The target, an HNH nuclease domain-containing protein from Mycoplasmopsis cynos: MMDKNKVWASVKSNQNGNKKRDFAGRIMDKSAYGDPNSEFCWNIDHILPVSCGGKDELENFIAVHCETNTEKANKFPHFKANNKSFEIRRSNKGFNKYEIVRIK

The starting design, a 93-residue minibinder: MSEFVREIARHLRELLAERGLDESRYTRFELEADPDDPSWLEVWLGFNETDAGGRSFEFNFNAWYDIDEGDLSAREIAELIAADVREDREEAQ

The two are predicted to dock like this:
């Protein structure tokens, strides 16, 4: 079972409030999970898209603003979001783990 | 870059060096306030690491920090960043 509280907690931030930024810099509000009417909408998505072999595992989950999520889609290995360019790379932080790196 | 962000960077370099991540290991060291909302700091760090097999790889770290939250000093913010880096490195091992 996907635990949205664990995924939210995994986003590094020094805020004790409800707001964090996704990797592209868009502001998410903890209470706006899945809320398409909120400008702070966020969801859980896969770092490596399932269509590219990504697993349904906590290590492959990321909290992402709804607009960033749409821009990322199932693209691989490169995508643009929030006027920034990113690459999905294999990570040595764990076996068969992937990470998102800003390249522009 | 604001003087405050430069101070964060200076403290962060010192803290990372104390943990074995001196500047010779850096592949990326970028701290930049969001120009549209300067209370938010974008952090991208990269380090050369060696896995158990002796092979070199790059360890990457990214986070955003609210540098106005809680009246934290530059050193206190750098300490938070360094602690997050350490946590991610420990999970990678």
């Amino acid at each position: 079972m996907m635990d949205k509280n664990k995924v939210w907690a995994s986003v590094k931030s020094n805020q004790n409030g409800n707001k964090k930024r996704d990797f592209a810099g868009r502001i998410m509000d903890k209470s706006a999970y899945g809320d398409p009417n909120s400008e702070f909408c966020w969801n859980i998505d896969h770092i490596l898209p399932v269509s590219c072999g990504g697993k349904d595992e906590l290590e492959n989950f990321i909290a992402v603003h709804c607009e960033t999520n749409t821009e990322k889609a199932n693209k691989f290995p490169h995508f643009k979001a929030n006027n920034k360019s990113f690459e999905i790379r294999r990570s040595n932080k764990g076996f068969n783990k992937y990470e998102i790196v800003r390249i522009k | 870059m604001s003087e405050f962000v430069r101070e964060i960077a200076r403290h962060l370099r010192e803290l990372l060096a104390e943990r074995g991540l001196d500047e010779s290991r850096y592949t990326r060291f970028e701290l930049e306030a969001d120009p549209d909302d300067p209370s938010w700091l974008e952090v991208w760090l990269g380090f050369n690491e060696t896995d158990a097999g002796g092979r070199s790889f790059e360890f990457n770290f990214n986070a955003w920090y609210d540098i106005d939250e809680g009246d934290l000093s530059a050193r206190e913010i750098a300490e938070l960043i360094a602690a997050d880096v350490r946590e991610d490195r420990e999970e990678a091992q």

The site on the target is rich in basic side chains. It spans a loop from Lys12 to Gln15, the region around Arg21, a loop carrying Asn92 and Lys93, and a strand running through Glu99 to Arg102. The binder faces it with three strands, nearby loops and its second helix. All structures here are computer models, and the effects on binding are predicted from them rather than measured. Each mutant is made from and compared with the incumbent, the best design so far.

## Mutant 1: Glu58Arg

Glu58, on the binder's third strand, only grazes target Arg89. Reversing its charge is predicted to diminish binding, so the starting design stays. Arg58 puts a positive charge near Arg89, and binder Phe59 and Ala92 lose contact with target Lys93. Repulsion between the arginines is a plausible cause.

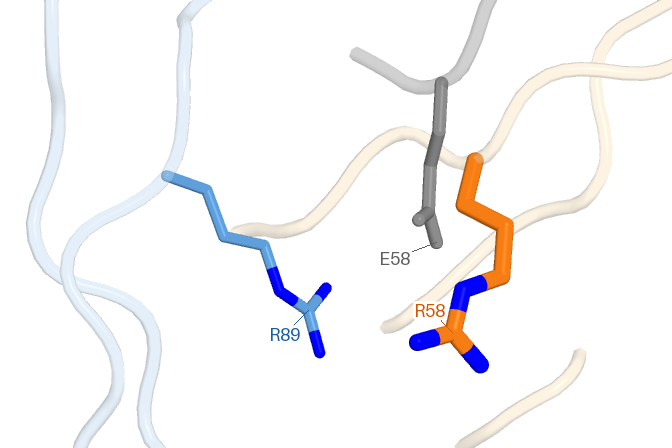
Glu58Arg beside target Arg89, with the old side chain in gray, the new one in orange and the target in blue. Throughout, dashed lines are the polar contacts of just the one model drawn; the text follows the consensus of the predictions, so the two can differ.

## Mutant 2: Asn62His

Binder Asn62, also on the third strand, makes marginal contact with target Phe23. With histidine there, predicted binding is about the same, and the replacement is dropped. The ring rests against Phe23, but binder Glu87 loses its salt bridge to target Lys12, so gains and losses may cancel.

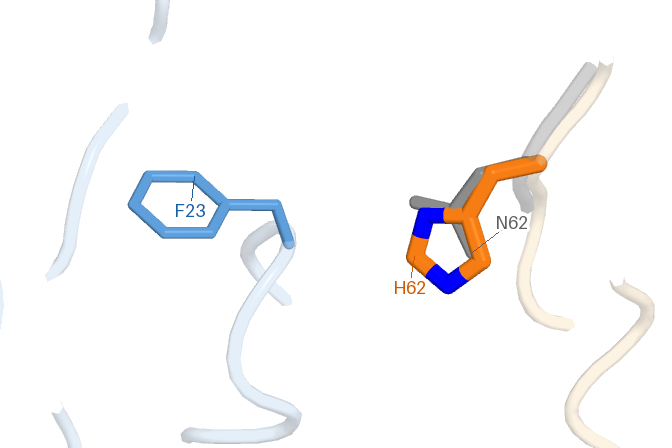
Asn62His next to target Phe23.

## Mutant 3: Asp66Asn

Asp66 on the binder's third strand hydrogen-bonds to target Gln15 and has a backbone hydrogen bond with target Asn14. The amide version is expected to bind about as well, leaving the incumbent in place. Both bonds survive, which suggests that neither needs the negative charge.

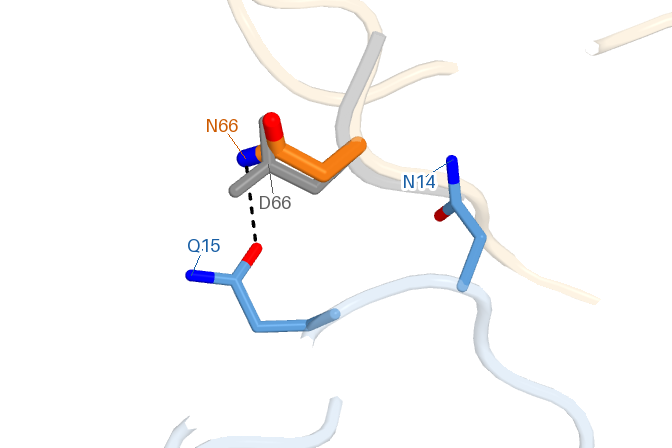
Asp66Asn with target Asn14 and Gln15.

## Mutant 4: Asp84His

Asp84, in the binder's second helix, lies against target Lys12. Histidine makes no appreciable difference to predicted binding and is not kept. It meets the same lysine, while binder Tyr65 gains contact with target Ser13. The position seems to supply packing more than charge pairing.

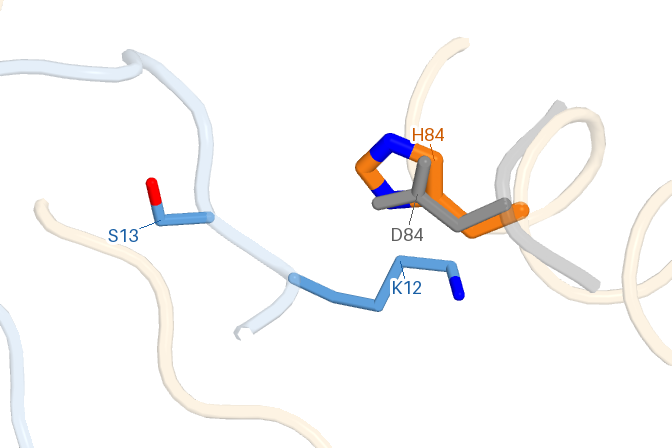
Asp84His near target Lys12 and Ser13.

## Mutant 5: Trp44Leu and Phe59Leu

Two binder aromatics become leucine: Trp44 on the second strand, which covers target Val101 and Arg102, and Phe59 on the third, which leans on target Lys93. The pair is predicted to boost binding, and this mutant becomes the incumbent.

Leu44 still meets Arg102, while Leu59 hardly reaches Lys93. Binder Asn62 now hydrogen-bonds to the backbone of target Ile100, and binder Asn60 and Asp88 settle against Val101 and Lys93, respectively. Hydrogen bonds to target Glu99 and Asp22 disappear, as does binder Glu87's salt bridge. Smaller side chains may let the sheet seat better, though neither replacement can be credited alone.

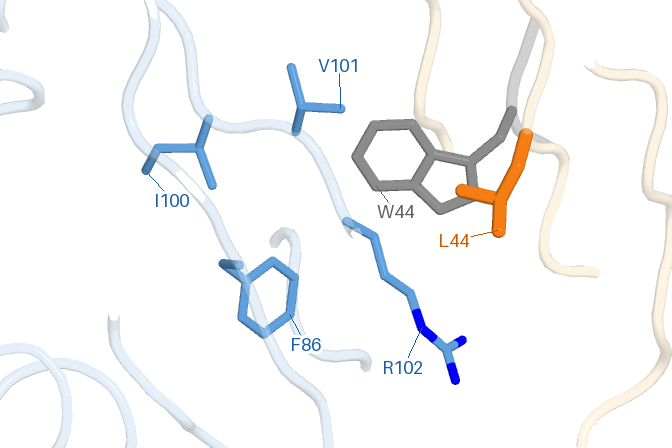
Trp44Leu among target Phe86, Ile100, Val101 and Arg102.

## Mutant 6: Leu80Ile

Leu80 in the binder's second helix touches target Asn14. The isoleucine mutant is expected to be a stronger binder and takes over as incumbent, carrying Leu44 and Leu59 with it.

Ile80 keeps the contact, binder Leu72 joins it at Asn14, and binder Tyr65 reaches target Ser13, although binder Trp40 leaves target Gln15. Moving the side chain's branch closer to the backbone may help its neighbours fit around this target loop.

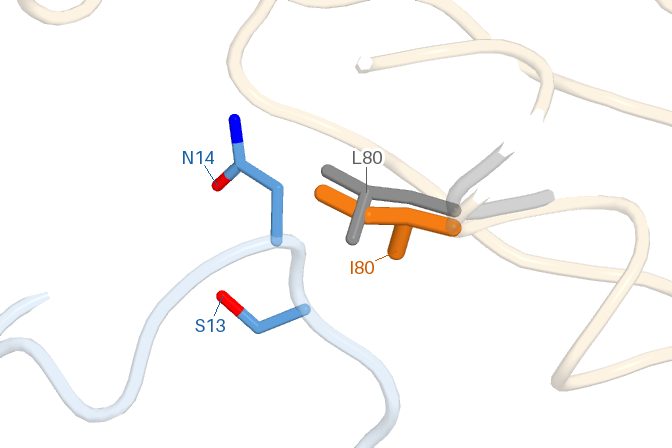
Leu80Ile beside target Ser13 and Asn14.

## Mutant 7: Asn62Asp and Asp88Tyr

Binder Asn62 bonds to the backbone of target Ile100, and Asp88 on the binder's second helix forms salt bridges with target Lys12 and Lys93. Replacing both is predicted to diminish binding sharply, and the mutant is discarded.

Asp62 loses the Ile100 bond, Tyr88 merely lies against Lys93, and binder Asn60 loses its backbone hydrogen bond with Lys93. An aspartate side chain cannot donate a hydrogen bond as asparagine does, and tyrosine offers the lysines no charge, so either or both could be responsible.

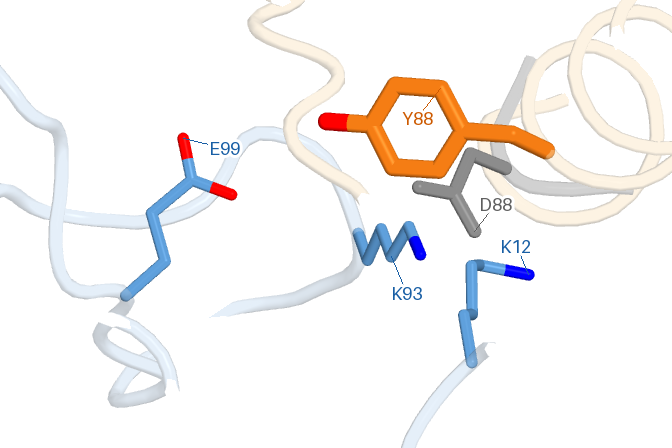
Asp88Tyr with target Lys12, Lys93 and Glu99.

## Mutant 8: Phe57Tyr

Phe57 on the binder's third strand rests on target Asn92. Adding a hydroxyl leaves predicted binding essentially unchanged, so phenylalanine stays. Tyrosine makes the same contact with no new hydrogen bond, suggesting that the ring does the work.

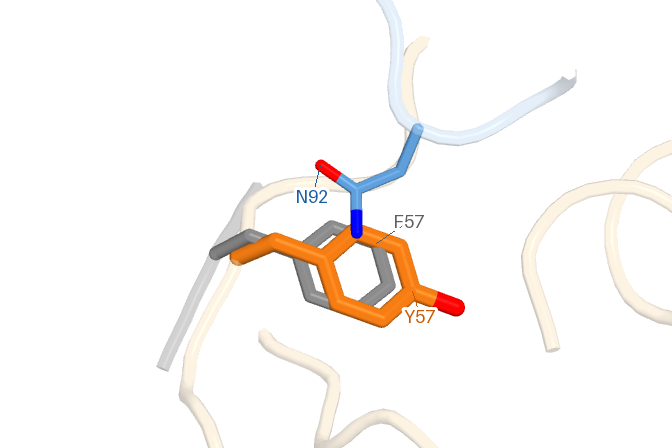
Phe57Tyr against target Asn92.

## Mutant 9: Arg28Tyr and Asn62His

Both binder residues hydrogen-bond to the target's backbone: Arg28, on the first strand, at Arg102, and Asn62 at Ile100. This mutant is expected to be a weaker binder and is set aside.

Tyr28 only brushes target Val101, and His62 lies against target Phe23 and Arg102. New salt bridges from binder Glu30 and Glu32 to target Lys104 apparently fail to make up for the lost backbone bonds. This comparison alone cannot divide the cost between the replacements.

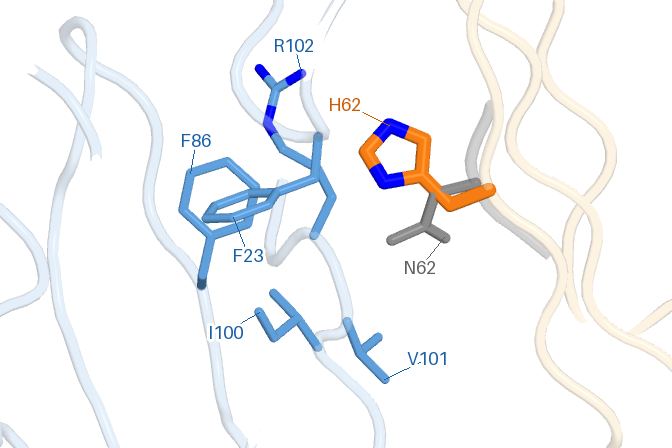
Asn62His amid target Phe23, Phe86 and Ile100 to Arg102.

## Mutant 10: Asp66Asn and Asp84His

Binder Asp66 has its backbone bond with target Asn14, and binder Asp84 touches target Lys12. Removing both acids is predicted to have little effect on binding, and the incumbent stands. Both contacts persist, again implying that these charges are dispensable.

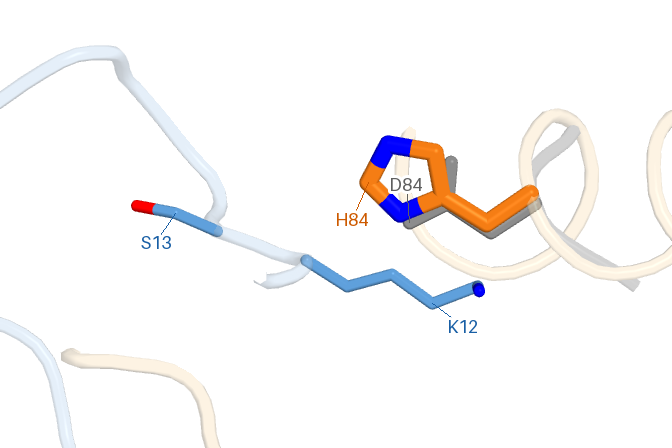
Asp84His alongside target Lys12 and Ser13.

## Mutant 11: Asn48Ala

Asn48, on the binder's second strand, has no consistent contact with the target. Trimming it to alanine is predicted to diminish binding, so asparagine is retained. Ala48 is no more engaged, yet binder Asn60 and Glu91 lose their respective backbone bond and packing with target Lys93, and binder Ala92 leaves target Asn92. Direct contacts do not explain this; Asn48 may support the binder's local shape.

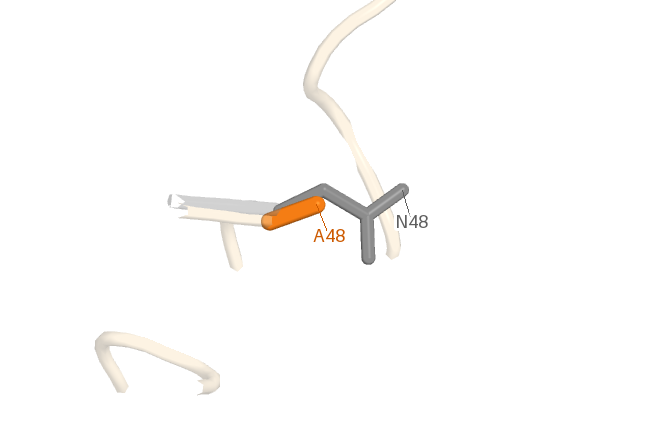
Asn48Ala, with no target residue near enough to draw.

## Mutant 12: Asp84His

Binder Asp84, still against target Lys12, is now replaced alone in the current incumbent. The mutant is expected to be neither stronger nor weaker as a binder and is not adopted. His84 preserves the contact, consistent with a tolerant position.

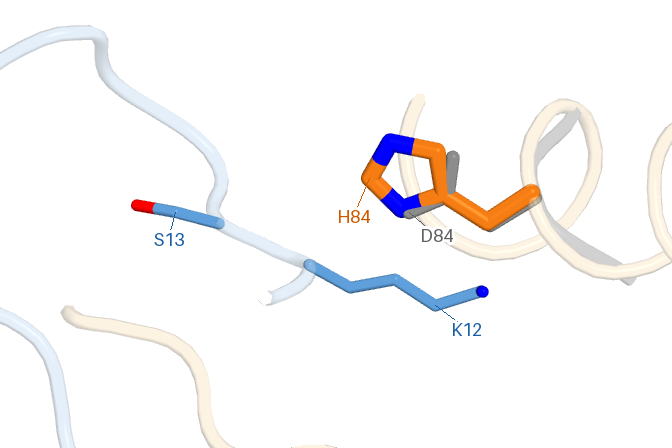
Asp84His facing target Lys12 and Ser13.

## Mutant 13: Glu58Arg and Asp66Asn

In the incumbent, binder Glu58 forms a salt bridge with target Arg89, while binder Asp66 has its backbone bond with target Asn14. Predicted binding holds roughly level when both are replaced, and neither change is carried forward.

Asn66 keeps its bond. Arg58 sits near the like charge of Arg89 but gains a backbone hydrogen bond with target Asn92. That may offset losing both the salt bridge and binder Asn60's backbone bond with target Lys93.

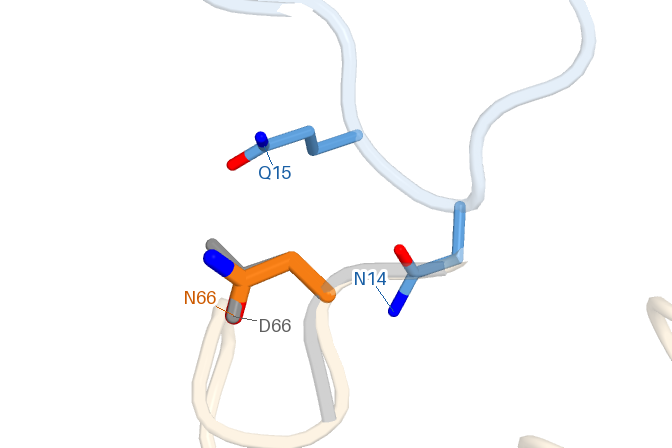
Asp66Asn near target Asn14 and Gln15.

## Mutant 14: Trp40His

Trp40, on the binder's second strand, lies across target Lys20 and Arg21. The smaller ring is expected to give a weaker binder, and tryptophan stays.

His40 touches and hydrogen-bonds to Arg21 but no longer covers Lys20. Binder Asp34 and Glu69 lose their packing against target Arg21 and Gln15, while binder Trp64 gains contacts around target Phe23, Ala24 and Lys84. A broad ring probably suits the long aliphatic stems of lysine and arginine better.

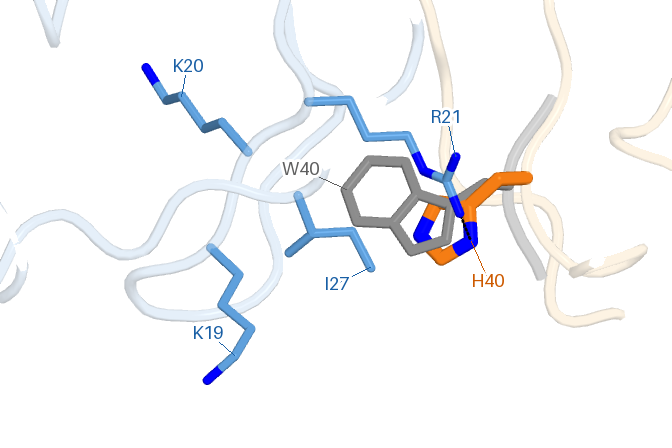
Trp40His with target Lys19, Lys20, Arg21 and Ile27.

## Mutant 15: Glu58Arg

Binder Glu58, the salt-bridge partner of target Arg89, is reversed on its own. The replacement is predicted to diminish binding and is rejected. Arg58 finds no lasting partner, and binder Asp34 and Leu72 lose packing against target Arg21 and Asn14. The lost charge pair probably matters, with no bond to target Asn92 to compensate as it may have in mutant 13.

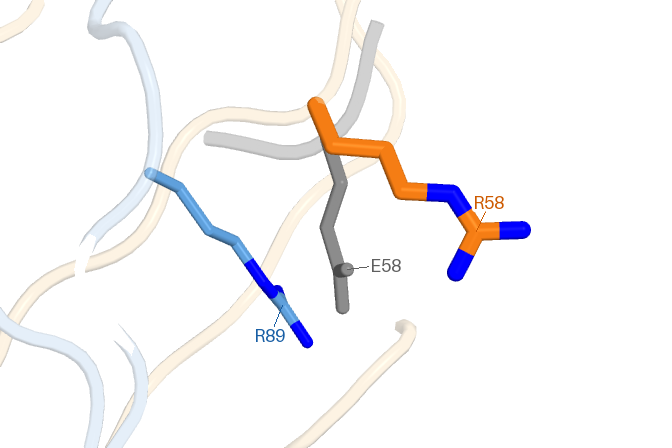
Glu58Arg opposite target Arg89.

## Mutant 16: Asp34Tyr and Tyr65Asn

Asp34, in a binder loop, forms a salt bridge with target Arg21, and third-strand Tyr65 covers target Ser13 and Asn14. A weaker binder is expected from this pair, so the incumbent remains.

Tyr34 hydrogen-bonds to target Arg102 instead, Asn65 scarcely reaches Asn14, and binder Ala63 and Leu72 lose contact with target Lys12 and Asn14. The cost could come from the missing charge pair, the thinner cover on the target loop, or both.

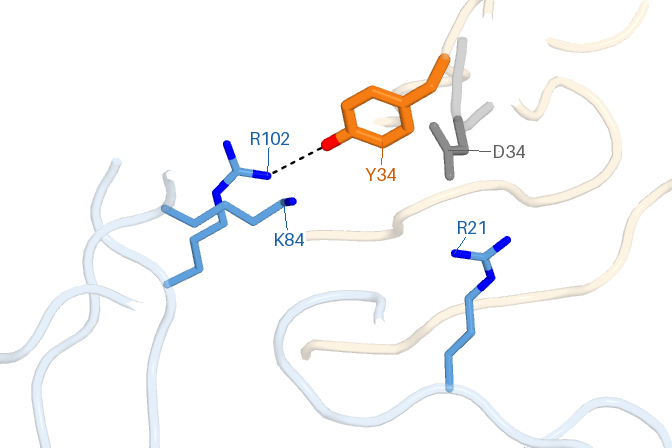
Asp34Tyr among target Arg21, Lys84 and Arg102.

## Mutant 17: Phe61Asp

Phe61, on the binder's third strand, sits against target Lys12. Aspartate here is predicted to diminish binding greatly and is not kept.

Asp61 forms a salt bridge with Lys12, but binder Asp88 loses its own. Binder Arg86 comes near the like charges of target Lys12 and Lys93, and binder Asn60 loses its backbone bond. The ring likely helps hold strand and helix in position, a role that a small charged group fills poorly.

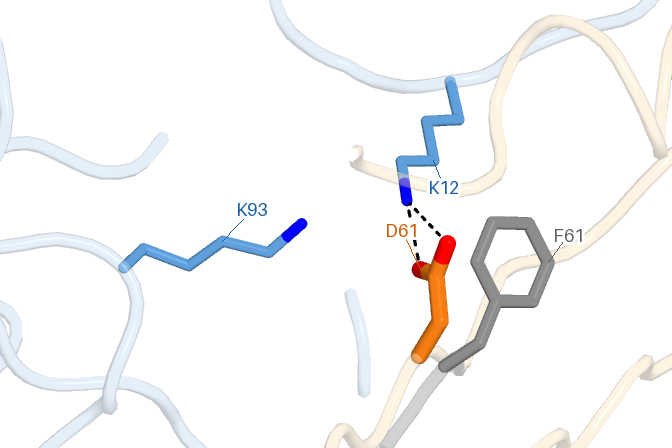
Phe61Asp with target Lys12 and Lys93.

## Mutant 18: Asn62His

Binder Asn62, bonded to the backbone of target Ile100, is replaced alone. Binding is predicted to stay about the same, and the incumbent is unchanged. His62 trades that bond for contact with target Phe23, while binder Trp64 regains its bond to the backbone of target Asp22. This apparently even exchange points to Arg28Tyr as the likelier liability in mutant 9.

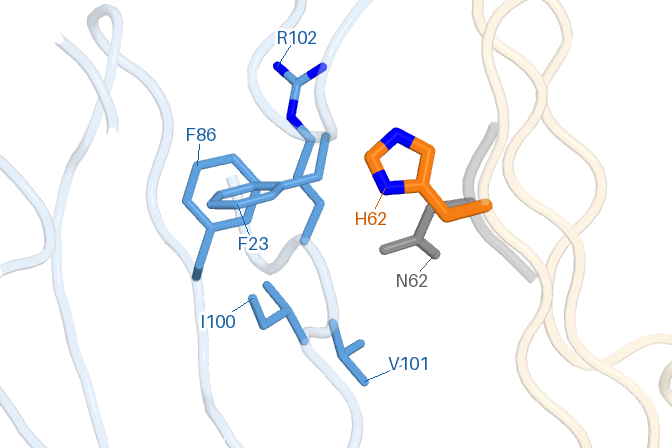
Asn62His surrounded by target Phe23, Phe86, Ile100, Val101 and Arg102.

## What the target wants

The best design overall carries Trp44Leu, Phe59Leu and Leu80Ile: MSEFVREIARHLRELLAERGLDESRYTRFELEADPDDPSWLEVLLGFNETDAGGRSFELNFNAWYDIDEGDLSAREIAEIIAADVREDREEAQ

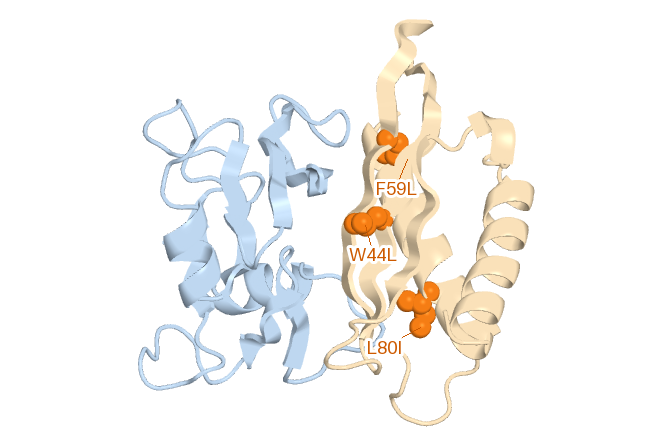
The whole final complex, with the target pale blue, the binder pale orange and the side chains of Trp44Leu, Phe59Leu and Leu80Ile as orange spheres.

This design is expected to be a far stronger binder than the start, and its interface is modelled with confidence. The predictions favor aliphatic side chains at three binder positions: leucines at 44 and 59, tested only together, and isoleucine at 80 beside target Asn14. They favor keeping aromatics elsewhere, with binder Trp40 over target Lys20 and Arg21, Phe61 against target Lys12, and possibly Tyr65 over target Ser13 and Asn14.

Among the binder's polar residues, they favor Glu58 opposite target Arg89, Asn48 despite its lack of steady contact, and probably Arg28 at the backbone of target Arg102. Binder Asp34, paired with target Arg21, and Asp88, paired with target Lys12 and Lys93, also look worth keeping, though each was changed only in a double mutant. Binder position 57 accepts phenylalanine or tyrosine, 62 asparagine or histidine, 66 aspartate or asparagine, and 84 aspartate or histidine.

The predictions argue against shrinking binder Trp40, placing a positive charge opposite target Arg89, or trading binder Phe61 for an acid. Even on this basic surface, a new salt bridge is not expected to help if it costs established packing and backbone hydrogen bonds.